Substitutions in an antibody Fv directed at a Paenibacillus BppU N-terminal domain-containing protein

Target sequence, possibly a single domain of the protein: MAMKNQNFEMFAGDTKNVTVTVTGVDLTGASVKWAMKKSIYNAEPDVYKDTLTGVTITAPDKFVIAFKPADTAALSGGFYHEAEVTDASGNVSTLLSGTITVNRSGV

Starting heavy-chain and light-chain variable domains: VH: QVQLKESGPGLVAPSQSLSITCTVSGFSFTSSADNWIRQPPGKGLEWLGMIYYNGGTEYNSALKSRLSITKDNSKSQVFLKMNSLQTDDTARYYCARESDSDELAGVLAYWGQGTLVTVSA VL: DIQMTQTTSSLSASLGDRVTISCRASHDIYGFLNWYQQKPDGTLKLLIYYADELYSGVPSRFSGSGSGTDYSLTISNLEQEDVATYFCQQFNRPPRTFGGGTKLEIK

Folding the sequences together gives this model.
Amino acid sequence: MAMKNQNFEMFAGDTKNVTVTVTGVDLTGASVKWAMKKSIYNAEPDVYKDTLTGVTITAPDKFVIAFKPADTAALSGGFYHEAEVTDASGNVSTLLSGTITVNRSGV
Amino acid sequence: QVQLKESGPGLVAPSQSLSITCTVSGFSFTSSADNWIRQPPGKGLEWLGMIYYNGGTEYNSALKSRLSITKDNSKSQVFLKMNSLQTDDTARYYCARESDSDELAGVLAYWGQGTLVTVSA
Amino acid sequence: DIQMTQTTSSLSASLGDRVTISCRASHDIYGFLNWYQQKPDGTLKLLIYYADELYSGVPSRFSGSGSGTDYSLTISNLEQEDVATYFCQQFNRPPRTFGGGTKLEIK
């Protein structure tokens, strides 16, 4: 079952590492896809990361999202985000969902 | 205070197996991962693999067929086994433990002193 | 696999100098990089984590920087105790490879 209401805030243009803790799944040998969107109905994510590009699995229940300044420098306001896992056996499931608030930087 | 100590055989003949024990002592053992690293004489560090608290493992793909990492949480011990040793497996073998804090996830905060293993006929 | 290259294998400097040790990744590693110090007796210690965070108890004359594929460790006001070999390590994805090391000597 996906973890809902995983909400956090950040400032546009920050370098930021976000650790996500999950339940009910073993991330050993898995891959993770993560995206944030202004609307869940948008075809293209505003930010996309995966275990090849900006996500690292650090524990069986944890992964880290690395935000670069360019990922969010032009963004502000509320975004929907979610992650999907493909486990070591090839099973695909929604891992979490929630909202991200991107606060406008004054610089 | 976390302390790690490796214990191994010292001298091993080619084609035999290596077994090294890492004994971990101190506070806070609840969710840390343990890594194995080796250093051939005069050379750099090579990551061999790791084991999470729950027993899940990751291995260096170049060595995966010869490696096994296991643990006994009740004894605070982590084990490295390597099969089919050759002379170029001569190295100092280190265990290292990650911190259990989210800030230091993936970071080798604690190191043993290393144990020298020589593979020689 | 991600290859980590420290092209300078040996570096000689004077007490009080500022030295910079470089580390290059074959692929973007998103700041998932640590720096370790190995003393001549073989003892290993963490210095910098996540590219630029100073580990507790490490002198403030050590600093890390970089992004993408290019990272560096800087030691300002070099002291005799800094005689060591310095290794970078990426942990973006397994295998968690080390650079070849840079040996620092005082002349």
């Amino acid at each position: 079952m996906a973890m809902k209401n995983q909400n956090f805030e950040m400032f546009a243009g920050d370098t930021k590492n976000v650790t996500v803790t999950v339940t009910g799944v073993d991330l050993t040998g898995a891959s993770v896809k993560w995206a944030m969107k202004k609307s869940i109905y948008n075809a293209e994510p505003d930010v996309y990361k995966d275990t090849l590009t900006g996500v690292t699995i650090t524990a069986p229940d944890k992964f880290v999202i690395a935000f670069k300044p360019a990922d969010t420098a032009a963004l502000s306001g509320g975004f929907y985000h979610e992650a999907e896992v493909t486990d070591a056996s090839g099973n695909v499931s929604t891992l979490l969902s929630g909202t991200i608030t991107v606060n406008r930087s004054g610089v | 205070q976390v302390q790690l100590k490796e214990s191994g055989p010292g001298l091993v003949a080619p084609s035999q197996s290596l077994s090294i024990t890492c004994t971990v002592s101190g506070f806070s053992f609840t969710s840390s991962a343990d890594n194995w690293i080796r250093q051939p004489p005069g050379k750099g560090l090579e990551w061999l693999g790791m084991i999470y608290y729950n027993g899940g493992t990751e291995y260096n793909s170049a060595l995966k067929s010869r490696l096994s990492i296991t643990k006994d949480n009740s004894k605070s011990q982590v084990f490295l086994k390597m099969n089919s040793l050759q002379t170029d497996d001569t190295a100092r073998y280190y265990c290292a433990r990650e911190s259990d804090s989210d800030e230091l996830a993936g970071v080798l905060a604690y190191w043993g002193q290393g144990t020298l293993v020589t593979v020689s006929a | 696999d991600i290859q980590m290259t420290q092209t300078t294998s040996s570096l000689s400097a004077s007490l009080g100098d500022r030295v910079t040790i470089s580390c290059r990744a074959s692929h973007d590693i998103y700041g998932f990089l640590n720096w370790y110090q190995q003393k001549p007796d073989g003892t290993l210690k963490l210095l910098i984590y996540y590219a630029d965070e100073l580990y507790s108890g490490v002198p403030s004359r050590f600093s890390g920087s970089g992004s993408g594929t290019d990272y560096s460790l800087t030691i300002s006001n070099l002291e005799q105790e800094d005689v060591a070999t310095y290794f970078c390590q990426q942990f973006n994805r397994p295998p968690r490879t080390f650079g070849g090391g840079t040996k620092l000597e005082i002349k």

Residues are numbered sequentially along each chain, rather than by an antibody convention. All structures and binding outcomes here are computed, and none is measured.

The site centres on target residues 49 to 68, a run of strands and loops, with Asn17, Thr19 and the loop around Thr28 nearby. The heavy chain starts against target Thr19, Thr28 and Thr58 to Lys62, and the light chain against Asn17, Leu52 to Thr56 and Val64 to Lys68. Each trial modifies the working design, the best predicted binder so far.

1. Between the working design and the variant with heavy-chain T57A and light-chain F32V, the better predicted binder is the working design. Thr57, in CDR-H2, only grazes target Thr28, whereas Phe32, in CDR-L1, packs against target Thr56, Val64 and Ala66. The variant cannot be placed reliably on the target. Losing the ring is a plausible cause, but this trial cannot separate the substitutions.

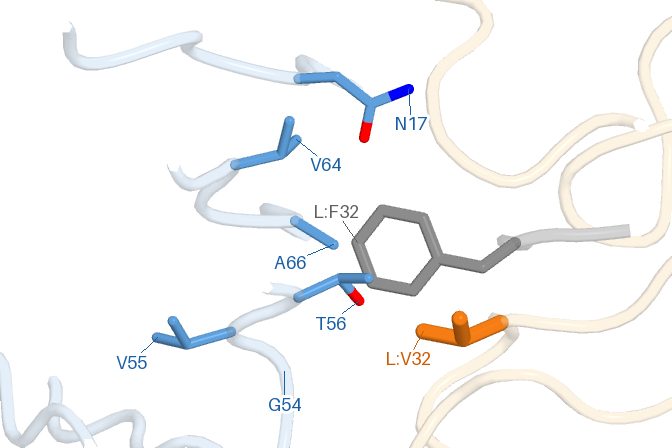
Light-chain F32V near target Thr56, Val64 and Ala66, with the old side chain gray, the new one orange and target residues blue. In every panel, a dashed line is a polar contact in that particular model; the text counts only contacts that most of the models share.

2. For heavy-chain N54V, the predicted verdict is a severely impaired binder. Asn54, in CDR-H2, rests on target Pro60, and with valine no dependable binding arrangement emerges. Valine is branched near the backbone and lacks a polar amide, so it may suit neither the loop's shape nor the nearby target Asp26.

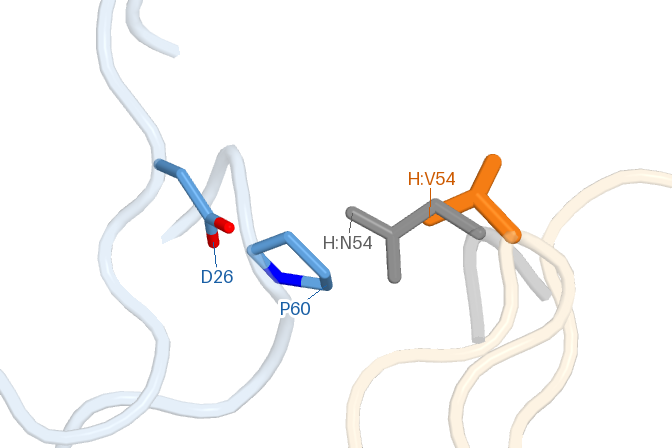
Heavy-chain N54V beside target Asp26 and Pro60.

3. After heavy-chain D102S and light-chain Y30L, the predicted affinity is much lower. Asp102, in CDR-H3, packs on target Thr19 and forms a salt bridge with Lys62, while Tyr30, in CDR-L1, covers target Thr53, Gly54 and Lys68. The variant's position is uncertain. Serine cannot supply the charge, nor leucine the flat ring, and either loss could be responsible.

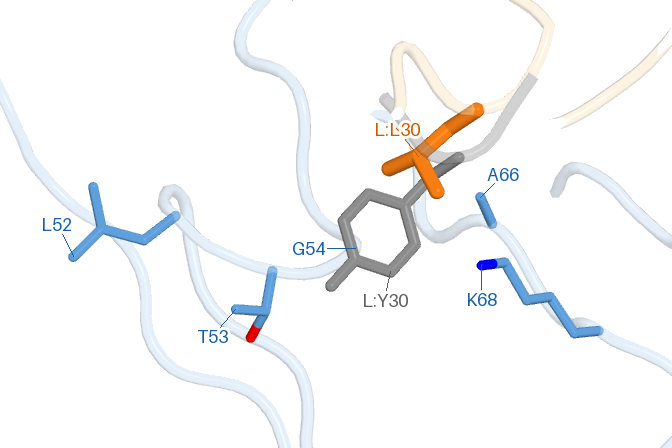
Light-chain Y30L near target Thr53, Gly54 and Lys68.

4. The model suggests that light-chain Y30I with light-chain R96I greatly hinders recognition. Tyr30 again gives way to an aliphatic residue, and Arg96, in CDR-L3, which brushes target Ile57 and Thr58, loses its charge. No trustworthy complex results. The resemblance to trial 3 suggests a need for the tyrosine, although neither trial changes it alone.

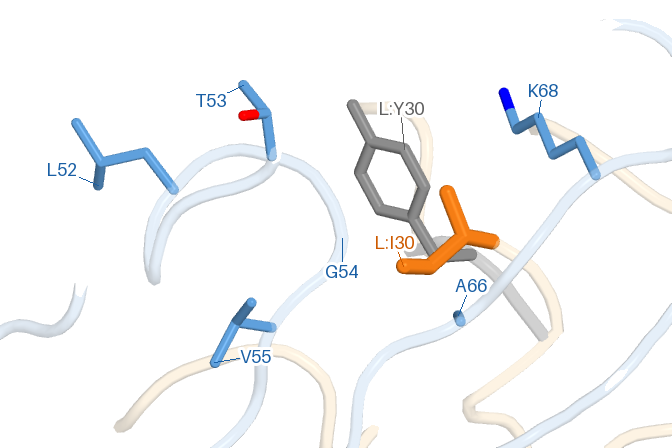
Light-chain Y30I, with the variant overlaid on the earlier design's pose, near target Thr53, Gly54 and Lys68.

5. With heavy-chain E58Q, the modelled complex seems about as tightly bound. Glu58, in CDR-H2, lightly touches target Thr28 and Gly29, and glutamine grazes only Gly29. Since the substitution removes the charge while keeping the shape, that charge probably contributes little.

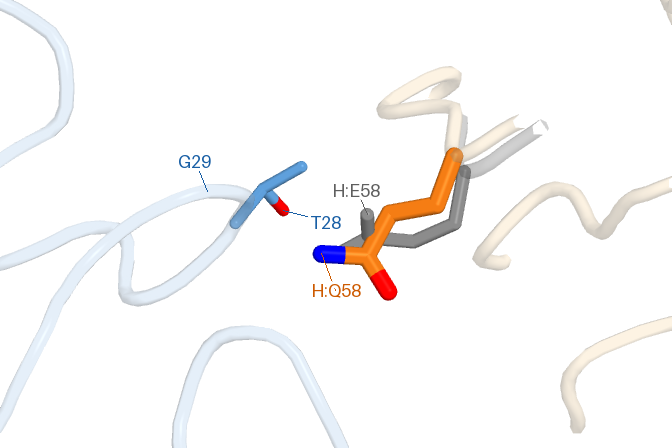
Heavy-chain E58Q beside target Thr28 and Gly29.

6. If heavy-chain Y52R and light-chain Y50P are made, the working design is expected to remain by far the better binder. Tyr52, in CDR-H2, packs against target Thr28, Ala59 and Pro60, and Tyr50, in CDR-L2, against target Asn17. The variant finds no convincing placement. Arginine brings charge to an uncharged patch and proline restricts the backbone, so either could be disruptive.

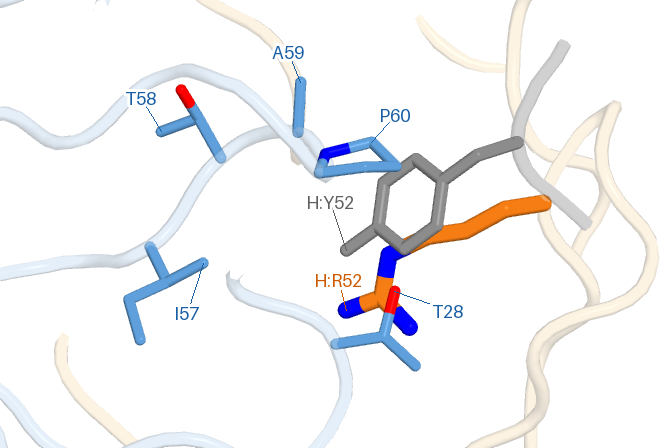
Heavy-chain Y52R near target Thr28, Ala59 and Pro60.

7. Of the working design and the heavy-chain Y52H variant, neither is clearly the better predicted binder. The smaller ring keeps target Pro60 but gives up Thr28 and Ala59. Meanwhile heavy-chain Tyr53 gains packing on target Asp61, heavy-chain Asp102 a backbone hydrogen bond to target Thr19, and light-chain Tyr50 packing on target Val64. These gains may offset the loss. Tyr52 stays.

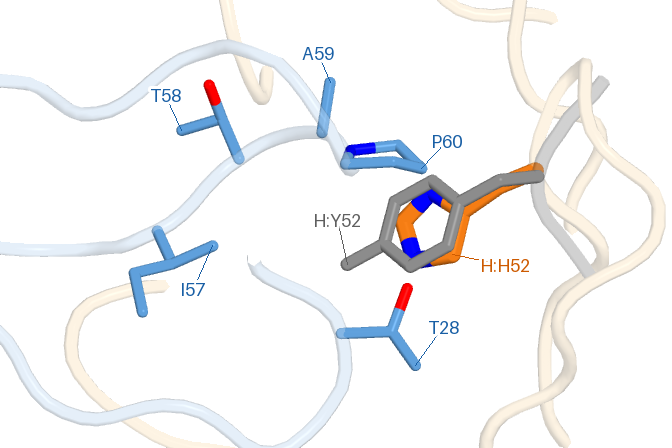
Heavy-chain Y52H near target Thr28, Ala59 and Pro60.

8. Light-chain R96K is judged an equivalent binder in the prediction. Arginine's slight contact with target Ile57 and Thr58 disappears, as lysine makes no lasting contact. Lysine preserves the positive charge, and the lost contact is apparently too marginal to matter. Arg96 stays.

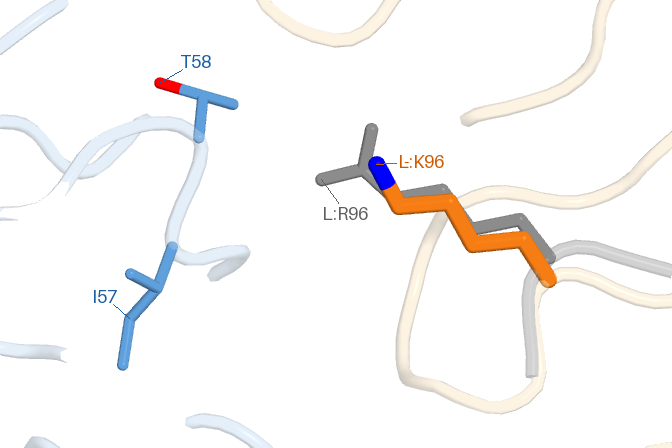
Light-chain R96K beside target Ile57 and Thr58.

9. After heavy-chain E58L, the predicted affinity is higher. Where glutamate only skims target Thr28 and Gly29, leucine packs against Thr28. Threonine offers a methyl group, which probably suits a nonpolar neighbour better than it suits glutamate or glutamine. Leu58 enters the working design.

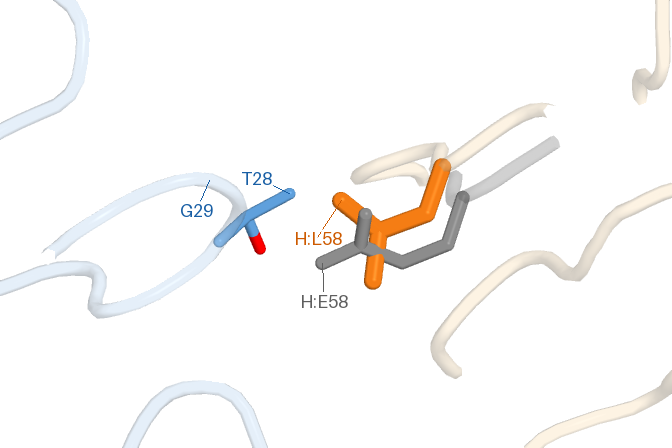
Heavy-chain E58L beside target Thr28 and Gly29.

10. The model suggests that light-chain N92Q greatly enhances recognition. Asn92, in CDR-L3, makes a backbone hydrogen bond to target Thr56. Glutamine keeps this and adds hydrogen bonds to the backbone of target Thr51, Gly54 and Val55. Its extra methylene evidently carries the amide far enough to reach the peptide groups of this loop. Gln92 is carried forward with heavy-chain Leu58.

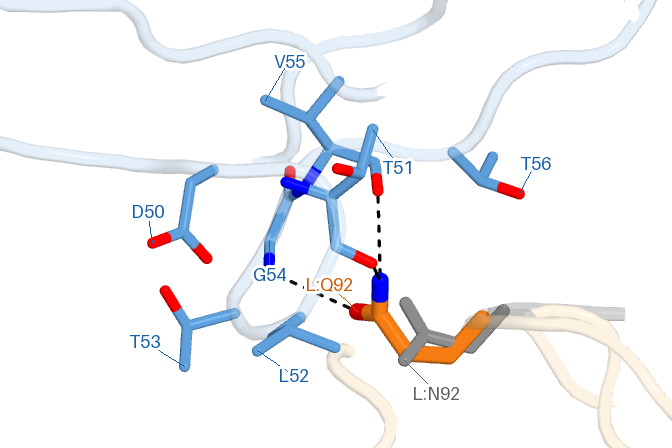
Light-chain N92Q beside target Thr51, Gly54, Val55 and Thr56.

11. With light-chain F32N, the modelled complex seems far more loosely bound. Phe32 now packs on target Gly54 as well as Thr56, Val64 and Ala66, and asparagine trades all this for hydrogen bonding to Thr56. Light-chain Phe91 loses its packing and backbone hydrogen bond to Thr56, and heavy-chain Asp102 its packing on target Thr19. Gains by light-chain Tyr30 on target Ala66, light-chain Gln92 on Thr56 and heavy-chain Leu58 on target Thr28 do not compensate. The ring seems to position its neighbours as well as cover the target.

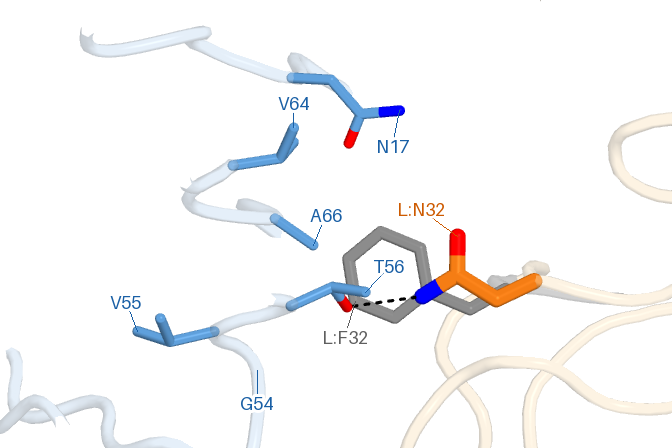
Light-chain F32N near target Gly54, Thr56, Val64 and Ala66.

12. If light-chain F32K is made, the working design is expected to remain the better binder. Lysine also hydrogen-bonds to target Thr56 in place of the ring's packing, and light-chain Phe91 and heavy-chain Asp102 suffer the same losses. A flexible, charged side chain is probably a poor cover for target Val64 and Ala66.

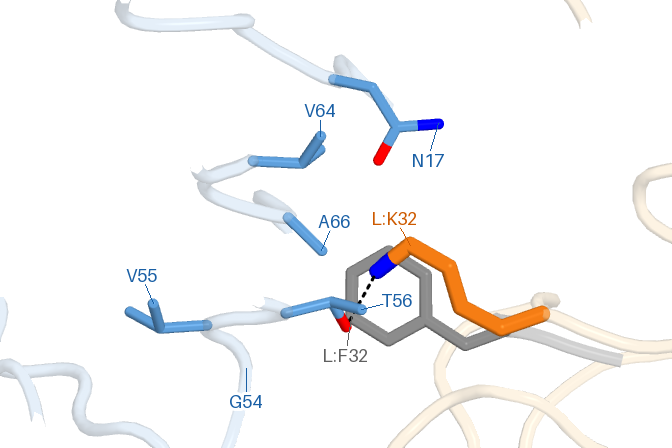
Light-chain F32K near target Thr56, Val64 and Ala66.

13. Between the working design and the heavy-chain L58H variant, the prediction favors the working design. In this comparison both side chains only graze target Thr28 and Gly29, and light-chain Phe32 gains packing on target Val55. These contacts do not explain the decline, although it fits a preference for a nonpolar residue at this position.

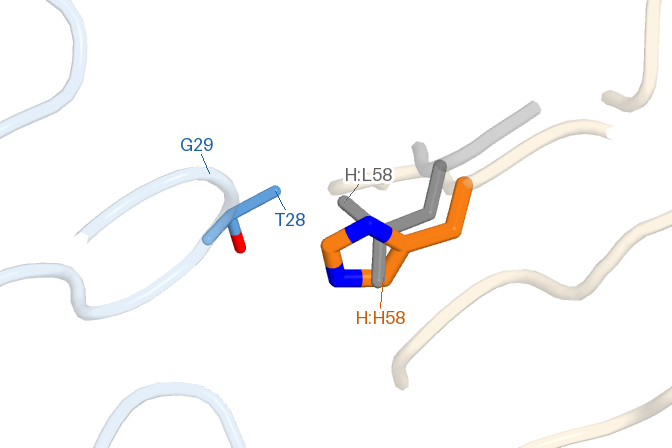
Heavy-chain L58H beside target Thr28 and Gly29.

14. For heavy-chain Y52V, the computed verdict is a greatly impaired binder. Valine keeps target Pro60 and loses Thr28 and Ala59. Histidine does the same in trial 7 without penalty, but there it is accompanied by new contacts elsewhere, and valine brings none. A flat ring against the proline may be what this position needs.

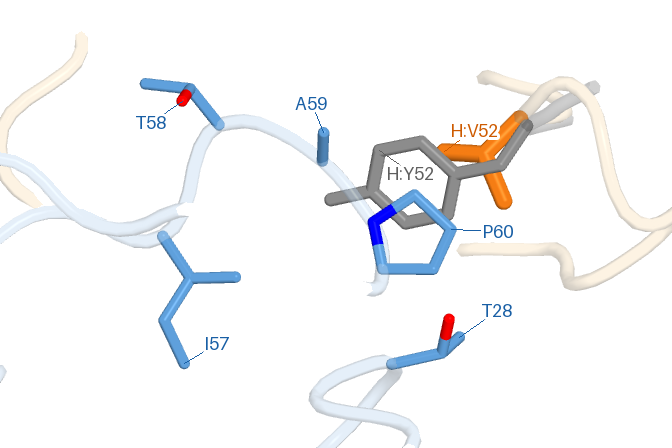
Heavy-chain Y52V near target Thr28, Ala59 and Pro60.

15. After heavy-chain A105T, the predicted affinity is about the same. Ala105, in CDR-H3, packs on target Thr58, and threonine adds a hydrogen bond to it. Heavy-chain Tyr52 and light-chain Phe91 also gain packing on Thr58, and light-chain Phe32 on target Val55. The benefit may only repay the cost of taking a hydroxyl out of water. Ala105 stays.

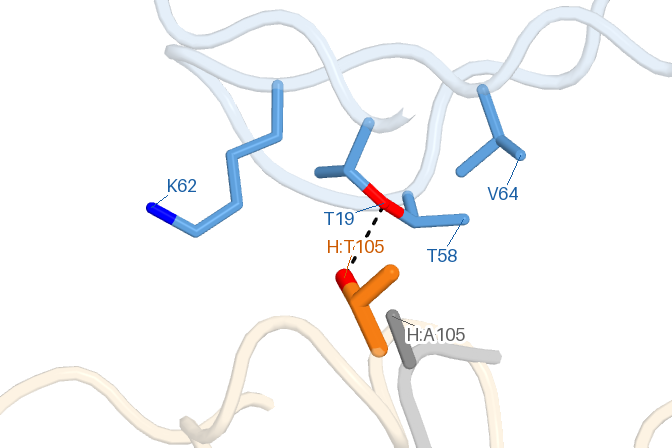
Heavy-chain A105T beside target Thr58.

16. The model suggests that light-chain F32Y hinders recognition. Tyrosine still packs on target Thr56 but leaves Gly54, Val64 and Ala66, and light-chain Phe91 and heavy-chain Asp102 lose the same contacts as in trial 11. The only chemical difference is a hydroxyl, which may be too bulky or too polar for this patch. An aromatic ring alone is apparently insufficient.

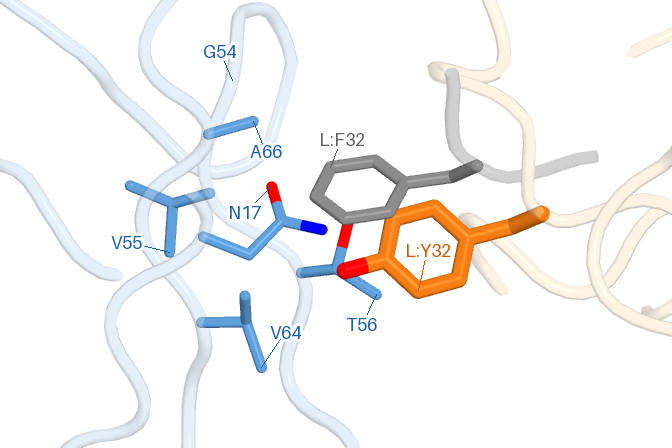
Light-chain F32Y near target Gly54, Thr56, Val64 and Ala66.

17. With light-chain F32E, the modelled complex seems more loosely bound. Glutamate both packs on and hydrogen-bonds to target Thr56, but abandons the rest of the patch, and the losses at light-chain Phe91 and heavy-chain Asp102 recur. Since both positive and negative side chains fare worse, the likely cause is lost nonpolar fit rather than the sign of the charge.

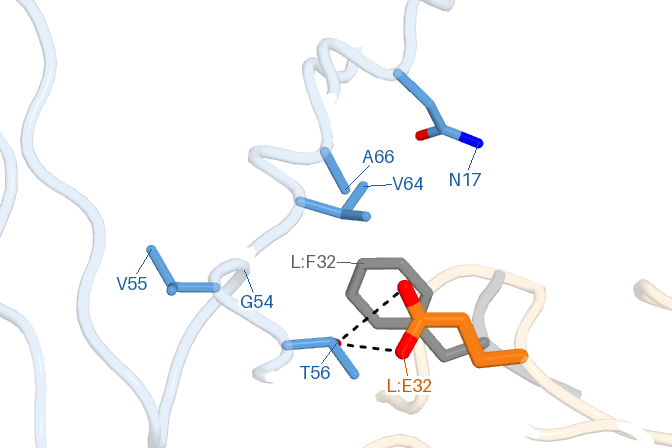
Light-chain F32E near target Thr56, Val64 and Ala66.

18. If light-chain E53N and light-chain R93M are made, the working design is expected to be outperformed. Position 53, in CDR-L2, has no sustained target contact as either residue. Position 93, in CDR-L3, packs on target Leu52 before and after. Methionine is plausibly a better partner for leucine than charged arginine is, but the unchanged contacts do not account for the gain, and neither substitution is tested alone. Both are kept.

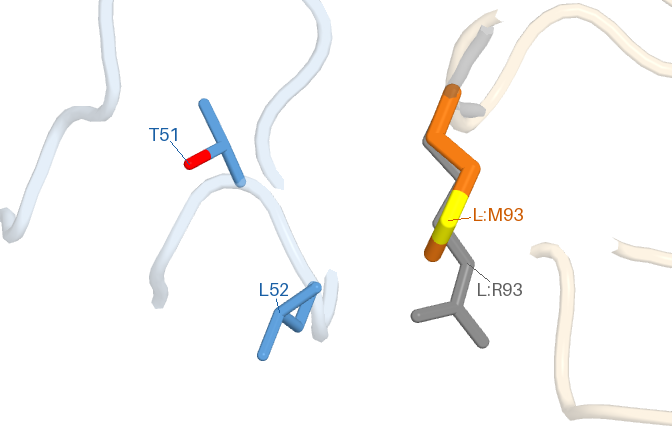
Light-chain R93M beside target Thr51 and Leu52.

The best design overall carries heavy-chain E58L and light-chain E53N, N92Q and R93M. It is predicted to bind far better than the starting design, with a confidently modelled interface.

Final sequences: VH: QVQLKESGPGLVAPSQSLSITCTVSGFSFTSSADNWIRQPPGKGLEWLGMIYYNGGTLYNSALKSRLSITKDNSKSQVFLKMNSLQTDDTARYYCARESDSDELAGVLAYWGQGTLVTVSA VL: DIQMTQTTSSLSASLGDRVTISCRASHDIYGFLNWYQQKPDGTLKLLIYYADNLYSGVPSRFSGSGSGTDYSLTISNLEQEDVATYFCQQFQMPPRTFGGGTKLEIK

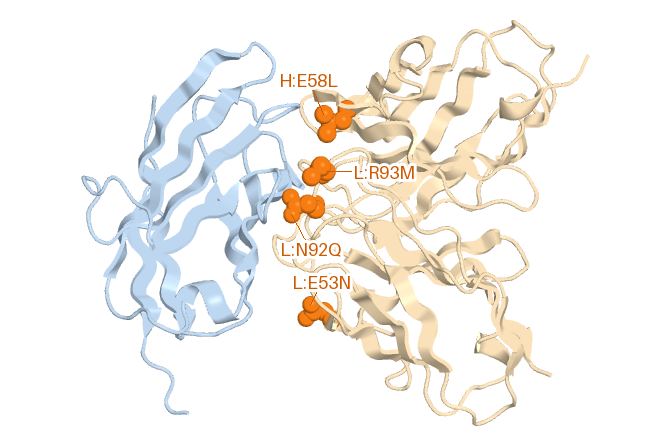
The whole final complex, with the target pale blue, the binder pale orange and side chains that differ from the start shown as orange spheres.

On the light chain, the predictions favor phenylalanine at position 32, covering target Gly54, Thr56, Val64 and Ala66, and glutamine at 92, long enough to hydrogen-bond to the backbone of the loop around Gly54. Phe91 holds target Thr56 alongside them. The best design also keeps Tyr30 over target Thr53 and Gly54, and places Met93 against target Leu52, although neither contribution is isolated.

On the heavy chain, they favor a ring at position 52 against target Pro60, asparagine at 54 and leucine at 58 near target Thr28. In the final model, Asn54 hydrogen-bonds to target Asp26 and Tyr53 to target Asp61. Heavy-chain Asp102 and light-chain Asp28 retain their salt bridges with target Lys62 and Lys68, respectively.

The predictions argue against polar or charged replacements for light-chain Phe32, even tyrosine, against valine at heavy-chain 52 or 54, and against histidine in place of heavy-chain Leu58. They favor added hydrogen bonds that reach the target's backbone while leaving the existing packing intact.